# Reading a nanobody interface on ribosomal protein bS20, swap by swap

The starting design was a 121-residue nanobody modelled against a largely helical face of bS20, a protein of the bacterial small ribosomal subunit. None of these binders was made or assayed, so every structure and binding outcome is a prediction.

Target: MANHKSAIKRNRQNEKKYERNKAYRTIVKNAIKNVTTEIEAANKDGATLAMKQAEKAISRVASKGVLHKVAASRKISGLAKKVHQLVSAG

Starting nanobody: QVQLQESGGGLVQAGGSLRLSCAASGRTDDIFIMGWYRQAPGKERELVATIFLYGIPYYADSVRGRFTIARDNAKNTVYLQMNSLNPEDTAVYYCNALSVSDARRRSEDYWGQGTQVTVSS

In silico complex, binder last:
Amino acid sequence: MANHKSAIKRNRQNEKKYERNKAYRTIVKNAIKNVTTEIEAANKDGATLAMKQAEKAISRVASKGVLHKVAASRKISGLAKKVHQLVSAG
Amino acid sequence: QVQLQESGGGLVQAGGSLRLSCAASGRTDDIFIMGWYRQAPGKERELVATIFLYGIPYYADSVRGRFTIARDNAKNTVYLQMNSLNPEDTAVYYCNALSVSDARRRSEDYWGQGTQVTVSS
Repeated sequence: MANHKSAIKRNRQNEKKYERNKAYRTIVKNAIKNVTTEIEAANKDGATLAMKQAEKAISRVASKGVLHKVAASRKISGLAKKVHQLVSAG
Repeated sequence: QVQLQESGGGLVQAGGSLRLSCAASGRTDDIFIMGWYRQAPGKERELVATIFLYGIPYYADSVRGRFTIARDNAKNTVYLQMNSLNPEDTAVYYCNALSVSDARRRSEDYWGQGTQVTVSS
């Protein structure tokens, strides 16, 4: 009986963790989309602000182990290049 | 509003190393991006490396693997470690800071005076 109750508890905890990690990944995905949208619109100020928000979100989520460190680095580095090129073109 | 002071430039033999520093002062609260550009005689200013507030870096292809950018937010200072220098790295290196305010929703660039790096063959 105790082992059965422990198995049920572990399943609920795994389901909560899965849903939390999915929510974190969605937050990061949306932050990246916001930066991309501002870059495509050539909105210097909007892209810079969106990038600030995206870096904060990506750094927080990466520190929790939700994203692969290498994949997070590649995504943010690509955006950083584009944002910097946009703001530096002036 | 923001002043940038570069240091660490100089003359070095090919294959050598230098470390540049840039300290920001003034209204530094909104500085998001700090980085380095360089300009060789007769060429346009080009990006070398940038680093965001939370430490995520970006490097130009020509310096990737040789240069390392780092940031100390407590000191509002950015560093550029330059290893395996070659004569093509000879340039004036400029510190850059980009501020952005959530309230103003505007960004502003600030530039240092530049520091000369000369790599002899």

Numbering runs sequentially along each chain and follows no antibody scheme. CDR2 lay across target Met51, Glu55, Ile76 and Ala80, while CDR1 reached target Lys52 and its neighbours. CDR3 covered target Asp45, Thr48, Leu49 and Val87, and framework Tyr37 hydrogen-bonded to target His84 and Ser88.

Each round was built on, and compared with, the best design so far, called the template. All swaps were in the binder.

## Round 1: Y54F, S107T

Tyr54 rested against target Glu55 and Lys56, and Ser107 hydrogen-bonded to target Asp45. Once both swaps were in, predicted affinity was lower. The variant had no reliable placement, leaving the cause unclear, and the starting design remained the template.

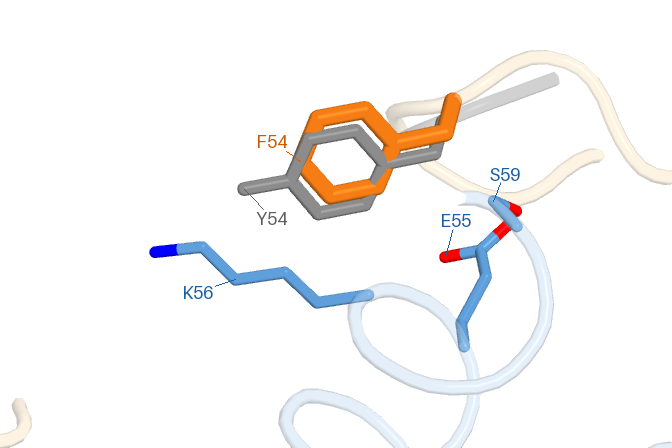
Y54F near target Glu55, Lys56 and Ser59, with the old side chain gray, the new one orange and target residues blue. Each close-up shows one of several predicted models, with close polar atoms joined by dashes; some don't hold up in repeat predictions, and the text doesn't count them.

## Round 2: Y54D, N96H, L98W

Tyr54 touched target Glu55, Leu98 met target Thr48 and Val87, and Asn96 had no steady partner. Following these swaps, the complex showed severely impaired predicted binding and no dependable pose. A carboxylate beside target Glu55 may have been repelled, or the tryptophan may have been too bulky.

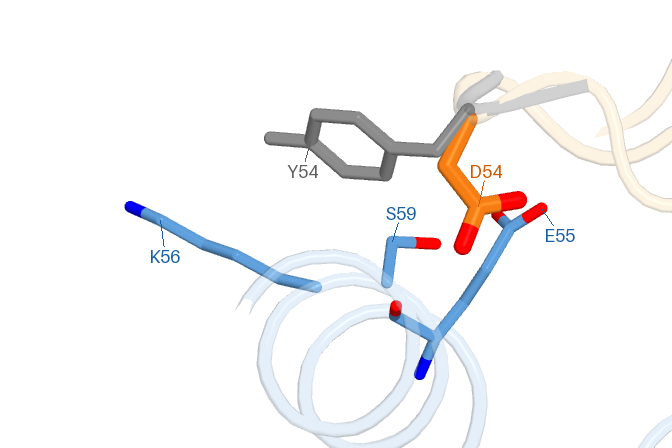
Y54D, laid onto the template's pose, beside target Glu55, Lys56 and Ser59.

## Round 3: F32A, Y54F, S107P

Phe32 covered target Met51, Lys52 and Glu55, while Tyr54 and Ser107 engaged target Glu55 and Asp45 respectively. Computed binding was far down against the template, with the geometry unresolved. Proline lacks both a hydroxyl and a backbone NH, so it plausibly disrupted bonding to target Asp45.

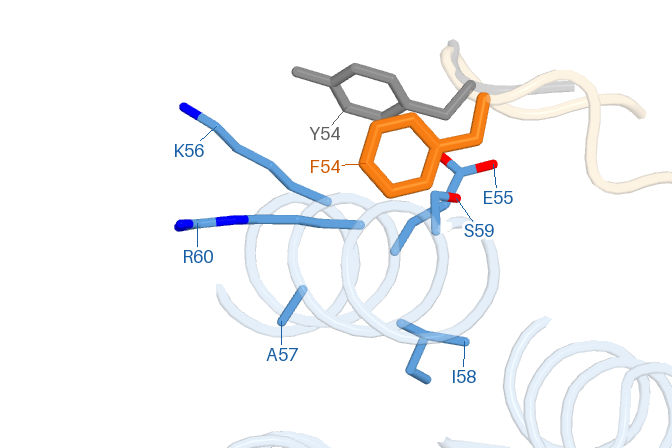
Y54F, laid onto the template's pose, along target Glu55 through Arg60.

## Round 4: F32Y, I33T, T50L, N96W

Phe32 sat over target Met51, Ile33 and Thr50 touched target His84, and Asn96 made no regular contact. The swaps left a predicted weaker binder that could not be placed reliably. Crowding by the larger side chains is one possible reason.

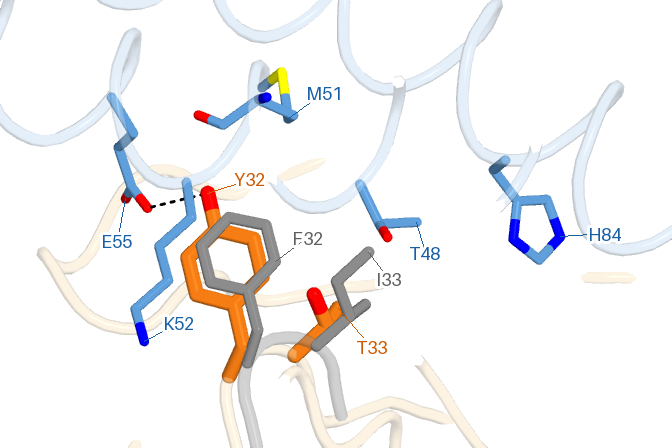
F32Y and I33T with target Met51, Lys52, Glu55 and His84.

## Round 5: F32L, T50I

Aliphatic side chains replaced Phe32, by target Met51, and Thr50, by target His84. Predicted affinity went down. No trustworthy pose emerged to show whether the lost ring or the lost hydroxyl mattered.

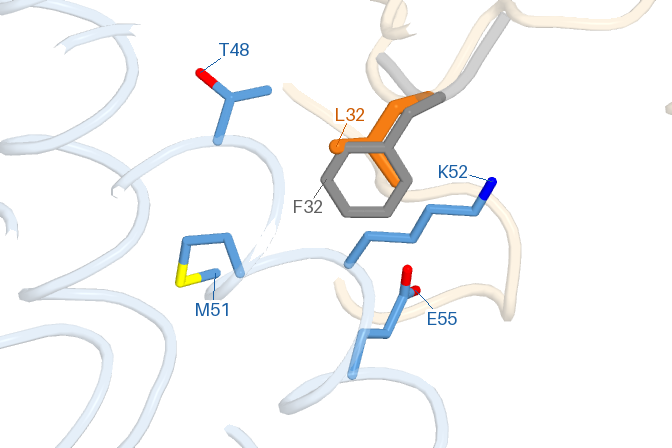
F32L among target Thr48, Met51, Lys52 and Glu55.

## Round 6: F52G, L98N, D109E

Phe52 spanned target Met51, Glu55, Ile76 and Ala80. Leu98 touched target Val87, which Asp109 only grazed. With these swaps in the sequence, expected affinity was lower and the pose uncertain. Stripping out hydrophobic surface at 52 and 98 was the likeliest cost.

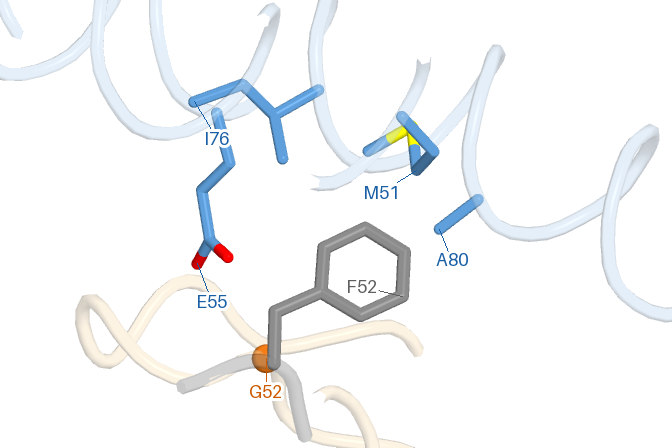
F52G facing target Met51, Glu55, Ile76 and Ala80.

## Round 7: Y58F, R105G, S107T

Tyr58 lay against target Ala80 and Lys81, Arg105 leaned on target Leu49, and Ser107 bonded to target Asp45. Following the swaps, the complex showed greatly improved predicted binding, and this variant became the template.

Phe58 added contact with target His84, while Gly105 merely brushed the surface. Thr107 kept serine's hydrogen bonds and also pressed against target Asp45. Elsewhere, Phe52 reached target His84, although Leu53 and Ile56 lost backbone bonds to target Glu55. Snugger packing probably helped, but no swap can be credited alone.

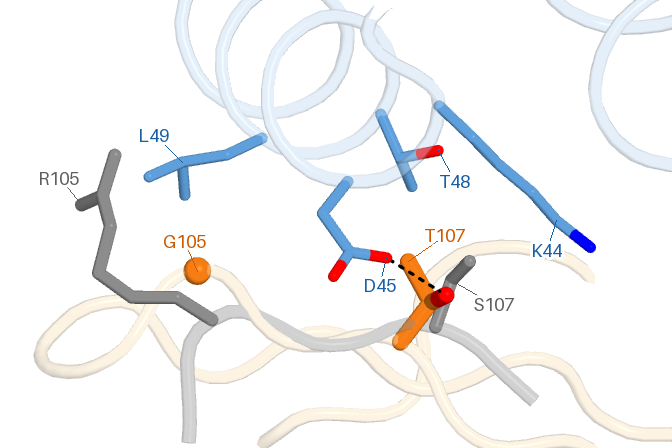
S107T and R105G near target Lys44, Asp45, Thr48 and Leu49.

## Round 8: F32V, F52W, L98Q

In the new template, Phe32 touched target Thr48, Met51 and Lys52, Phe52 reached target Ala80 and His84, and Leu98 met target Val87. Modelled binding was sharply down, without a settled pose. Tryptophan may have overfilled its site, and polar glutamine is a poor partner for valine.

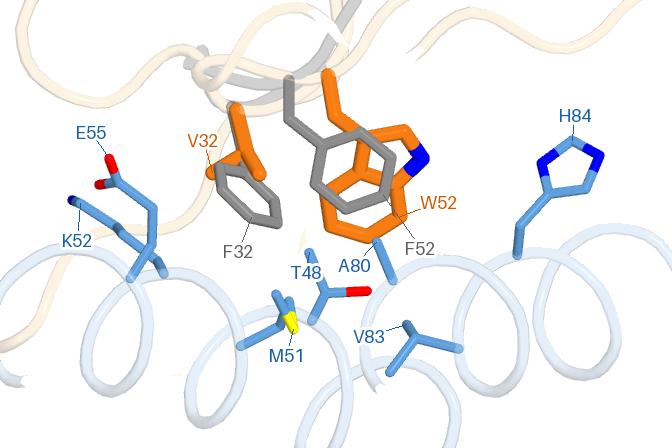
F52W and F32V with target Thr48, Met51, Ala80 and His84.

## Round 9: F32P, D109H

Phe32 still covered target Thr48, Met51 and Lys52, whereas Asp109 had no lasting contact. These swaps left a predicted stronger binder, and both were carried forward.

Pro32 retained only target Thr48. His109 hydrogen-bonded to the backbone of target Val87 and lay against target Ser88 and Ala89. Binder Asp30 picked up target Lys52 as binder Val100 let go of it. The new grip near the target's C-terminus is an attractive explanation, though proline may also have favorably reshaped CDR1.

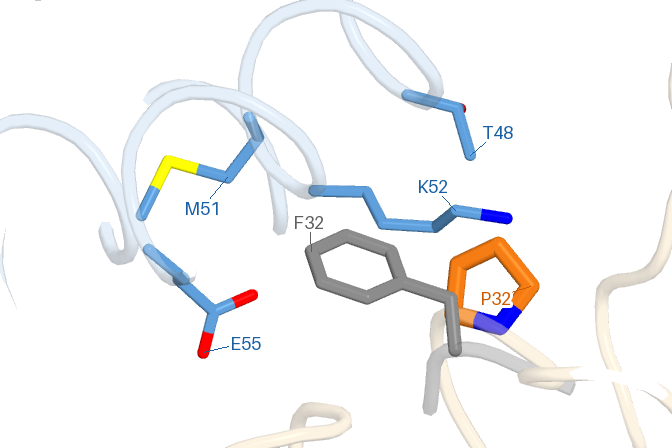
F32P beside target Thr48, Met51, Lys52 and Glu55.

## Round 10: L53S, Y54F, S101R, A103G

Leu53 touched target Lys52, and Tyr54 lay along target Glu55, Lys56 and Ser59. Ser101 and Ala103 had no steady partners. Predicted affinity went up, and all four swaps joined the template.

Phe54 occupied a different site, among target Met51, Glu55, Ile76 and Ala80. The other new residues made no consistent contacts, while Asp30 gained a salt bridge to target Lys52. A ring without a hydroxyl probably suited that largely hydrophobic patch. Y54F had also appeared in the losing variants of rounds 1 and 3, so any benefit may have depended on its neighbours or been masked by the accompanying swaps.

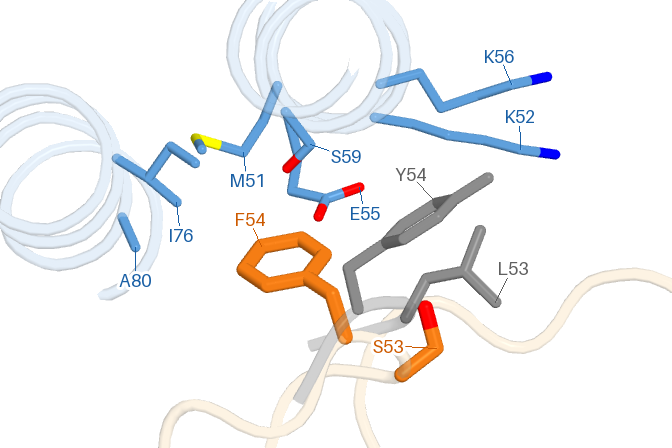
Y54F and L53S with target Met51, Lys52, Glu55, Ile76 and Ala80.

## Round 11: P32L, I56W, L98F

Pro32 touched target Thr48, Ile56 spanned target Ile76, Ser77 and Ala80, and Leu98 met target Val87. Once all three were enlarged, computed affinity was much lower.

Leu32 added target Lys52 and Phe98 added target Thr48, but Trp56 kept only target Ser77. The hydrophobic packing lost at 56 may have outweighed those gains.

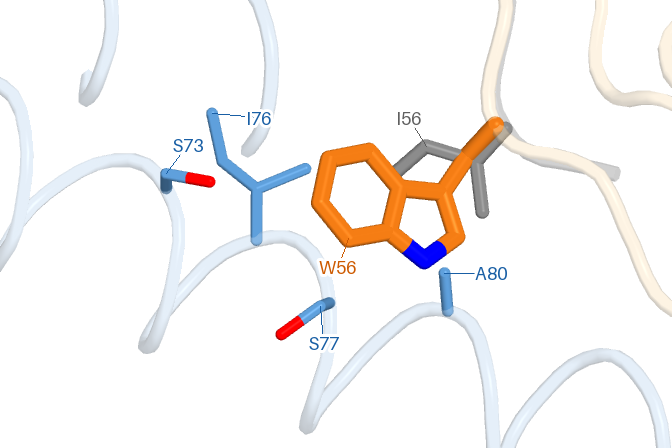
I56W near target Ser73, Ile76, Ser77 and Ala80.

## Round 12: F52Y, F54W, R106H

Phe52 sat against target Ala80 and His84, Phe54 filled the hydrophobic patch, and Arg106 skimmed target Asp45. After these swaps, predicted binding was badly impaired and no clear pose remained. Enlarging two neighbouring rings may have crowded the area around target Ala80.

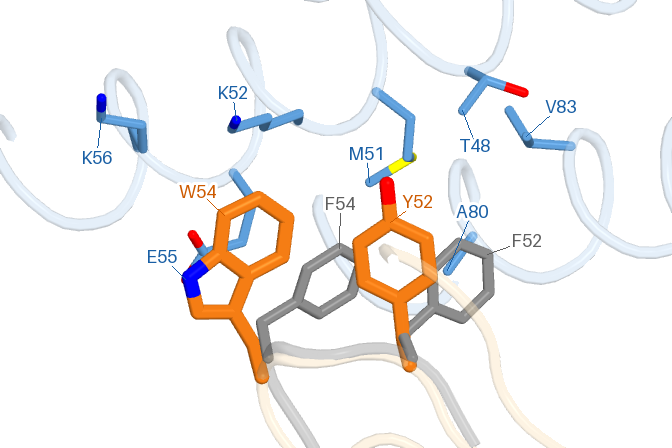
F54W and F52Y, laid onto the template's pose, near target Met51, Glu55, Ala80 and Val83.

## Round 13: F54W, F58Y, G105N, T107S

Phe54 and Phe58 both touched target Ala80, and Thr107 bonded to target Asp45, which Gly105 grazed. Computed binding was far below the template's.

Trp54 hydrogen-bonded to target Glu55 but left target Ile76 and Ala80. Tyr58 bonded to target Gln85, and Asn105 to target Lys44 and Asp45. Ser107 lost threonine's hydrogen bonds, and binder Asp30 lost its salt bridge. The new polar contacts apparently could not repay those losses.

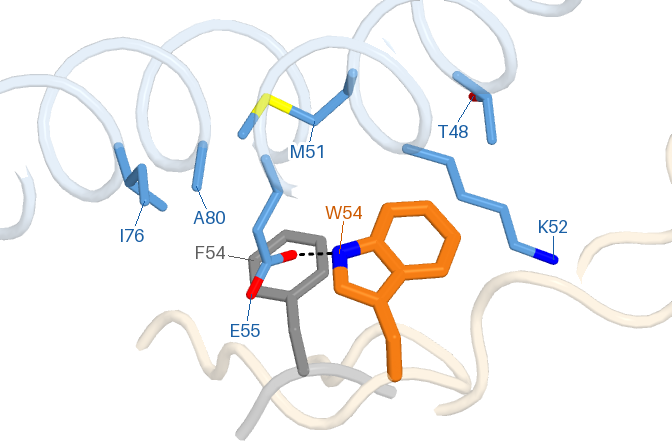
F54W among target Met51, Lys52, Glu55, Ile76 and Ala80.

## Round 14: F52Y, L98I

Phe52 contacted target Ala80 and His84, and Leu98 contacted target Val87. These conservative swaps left a binder predicted to be much weaker, with no reliable placement. F52Y also featured in round 12, which suggests a poorly tolerated hydroxyl, though it was never tried alone.

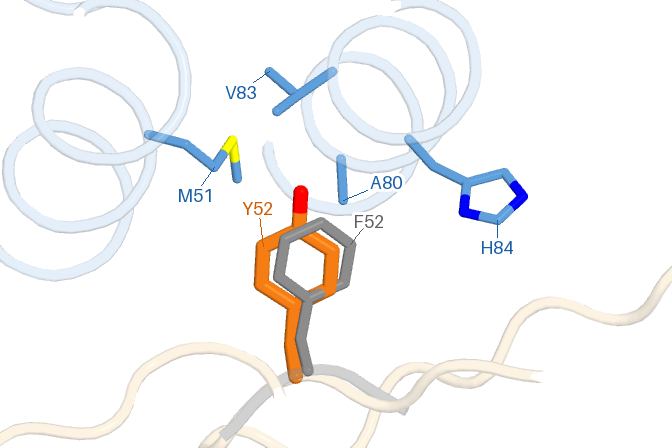
F52Y beside target Met51, Ala80, Val83 and His84.

## Round 15: F54Y, G105R, T107S, E108V

Three swaps restored starting residues, at Phe54 in the hydrophobic patch and at Gly105 and Thr107 by target Asp45. Glu108 had no steady contact. Predicted affinity went down steeply, and the pose was uncertain. The reversions may have disturbed both sites at once.

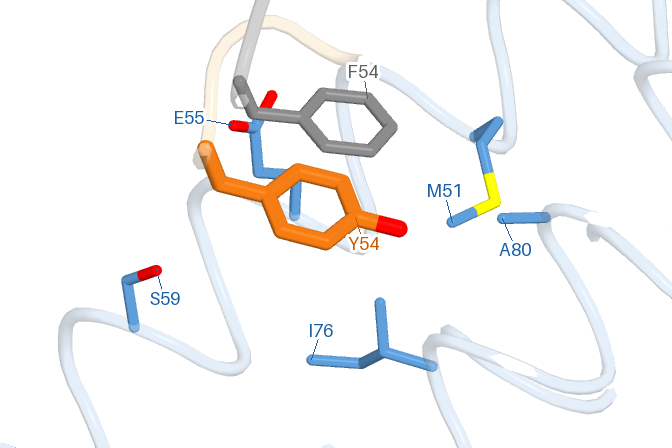
F54Y with target Met51, Glu55, Ser59, Ile76 and Ala80.

## Round 16: T50V, F54Y, R106W

Thr50 hydrogen-bonded to target His84, Phe54 lay between target Met51 and Ile76, and Arg106 brushed target Asp45. With the swaps in place, expected affinity was far lower and the geometry unresolved. Valine cannot make threonine's side-chain hydrogen bond, and tyrosine's hydroxyl may have been costly to bury.

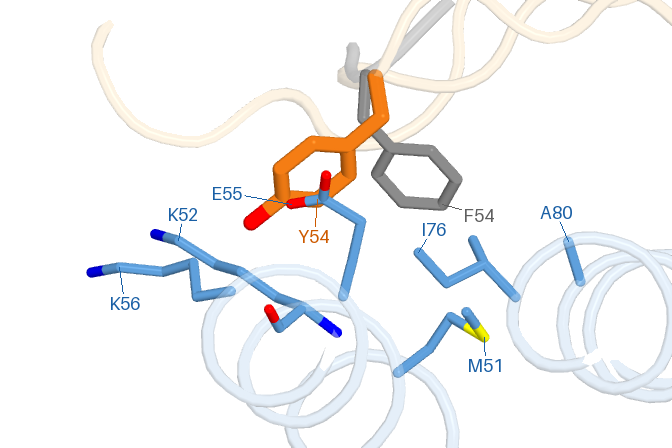
F54Y, laid onto the template's pose, near target Met51, Glu55, Ile76 and Ala80.

## Round 17: F54L, G105R

Phe54 touched target Met51, Glu55, Ile76 and Ala80, while Gly105 scarcely reached target Asp45. Following both swaps, the modelled complex showed impaired binding.

Leu54 stayed with target Glu55 but shifted to target Ile58 and Lys69. Arg105 formed a salt bridge with target Glu38 and touched target Leu49, while Ile56 lost target Ile76. Vacating the hydrophobic patch likely cost more than the salt bridge supplied.

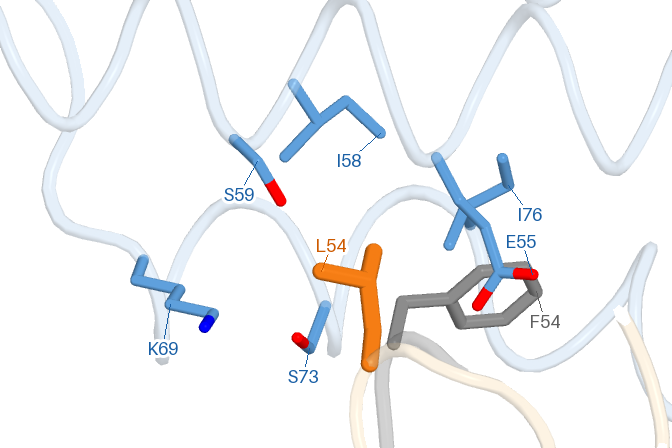
F54L, with the template laid onto the new pose, near target Glu55, Ile58, Lys69 and Ile76.

## Round 18: T50S, F54Y, T107H

Thr50 and Thr107 bonded to target His84 and Asp45 respectively, and Phe54 occupied the hydrophobic patch. Predicted binding was far down against the template, with no dependable pose. Histidine may have fitted poorly by target Asp45, although Tyr54 was again a suspect.

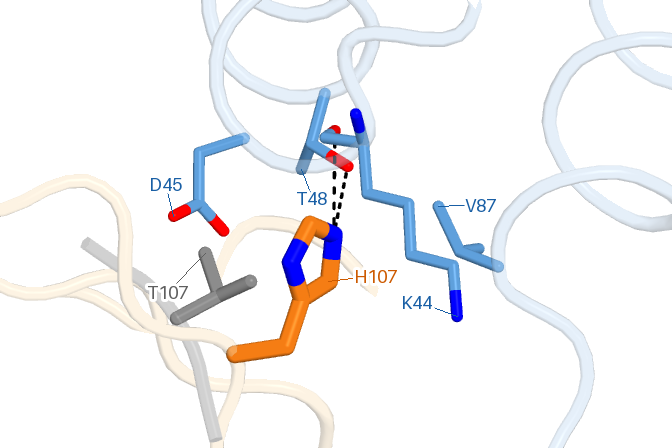
T107H near target Lys44, Asp45, Thr48 and Val87.

## The best design and what this target wants

The round 10 template finished best, with a confidently modelled interface and far better predicted binding than the start. It carried F32P, L53S, Y54F, Y58F, S101R, A103G, R105G, S107T and D109H.

Final nanobody: QVQLQESGGGLVQAGGSLRLSCAASGRTDDIPIMGWYRQAPGKERELVATIFSFGIPFYADSVRGRFTIARDNAKNTVYLQMNSLNPEDTAVYYCNALSVRDGRGRTEHYWGQGTQVTVSS

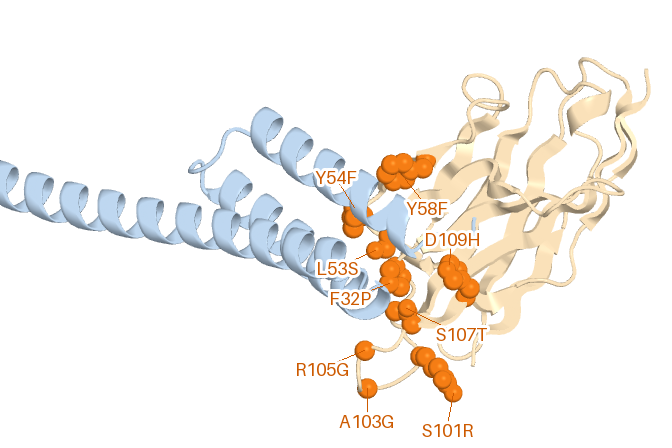
The whole final complex, with the target pale blue, the binder pale orange and side chains that differ from the start as orange spheres.

The predictions favored a hydrophobic CDR2 at the centre of the interface. Phe54 covered target Met51, Ile76 and Ala80, with Ile56 alongside, while Phe52 and Phe58 met target Ala80 and His84.

Around that core, they favored small hydroxyl-bearing side chains, with Thr50 bonding to target His84 and Thr107 to target Asp45. Acidic Asp30 paired with target Lys52, and His109 and Tyr37 bonded to the backbone near the target's C-terminus. Pro32 and Leu98 supplied modest nonpolar contacts with target Thr48 and Val87.

Because swaps always came in groups, the warnings are inferences. On this interface, the predictions argued against tyrosine or tryptophan at 52 and 54, extra bulk at 56, replacing Leu98 or either threonine, and trading central hydrophobic packing for extra polar contacts at the rim.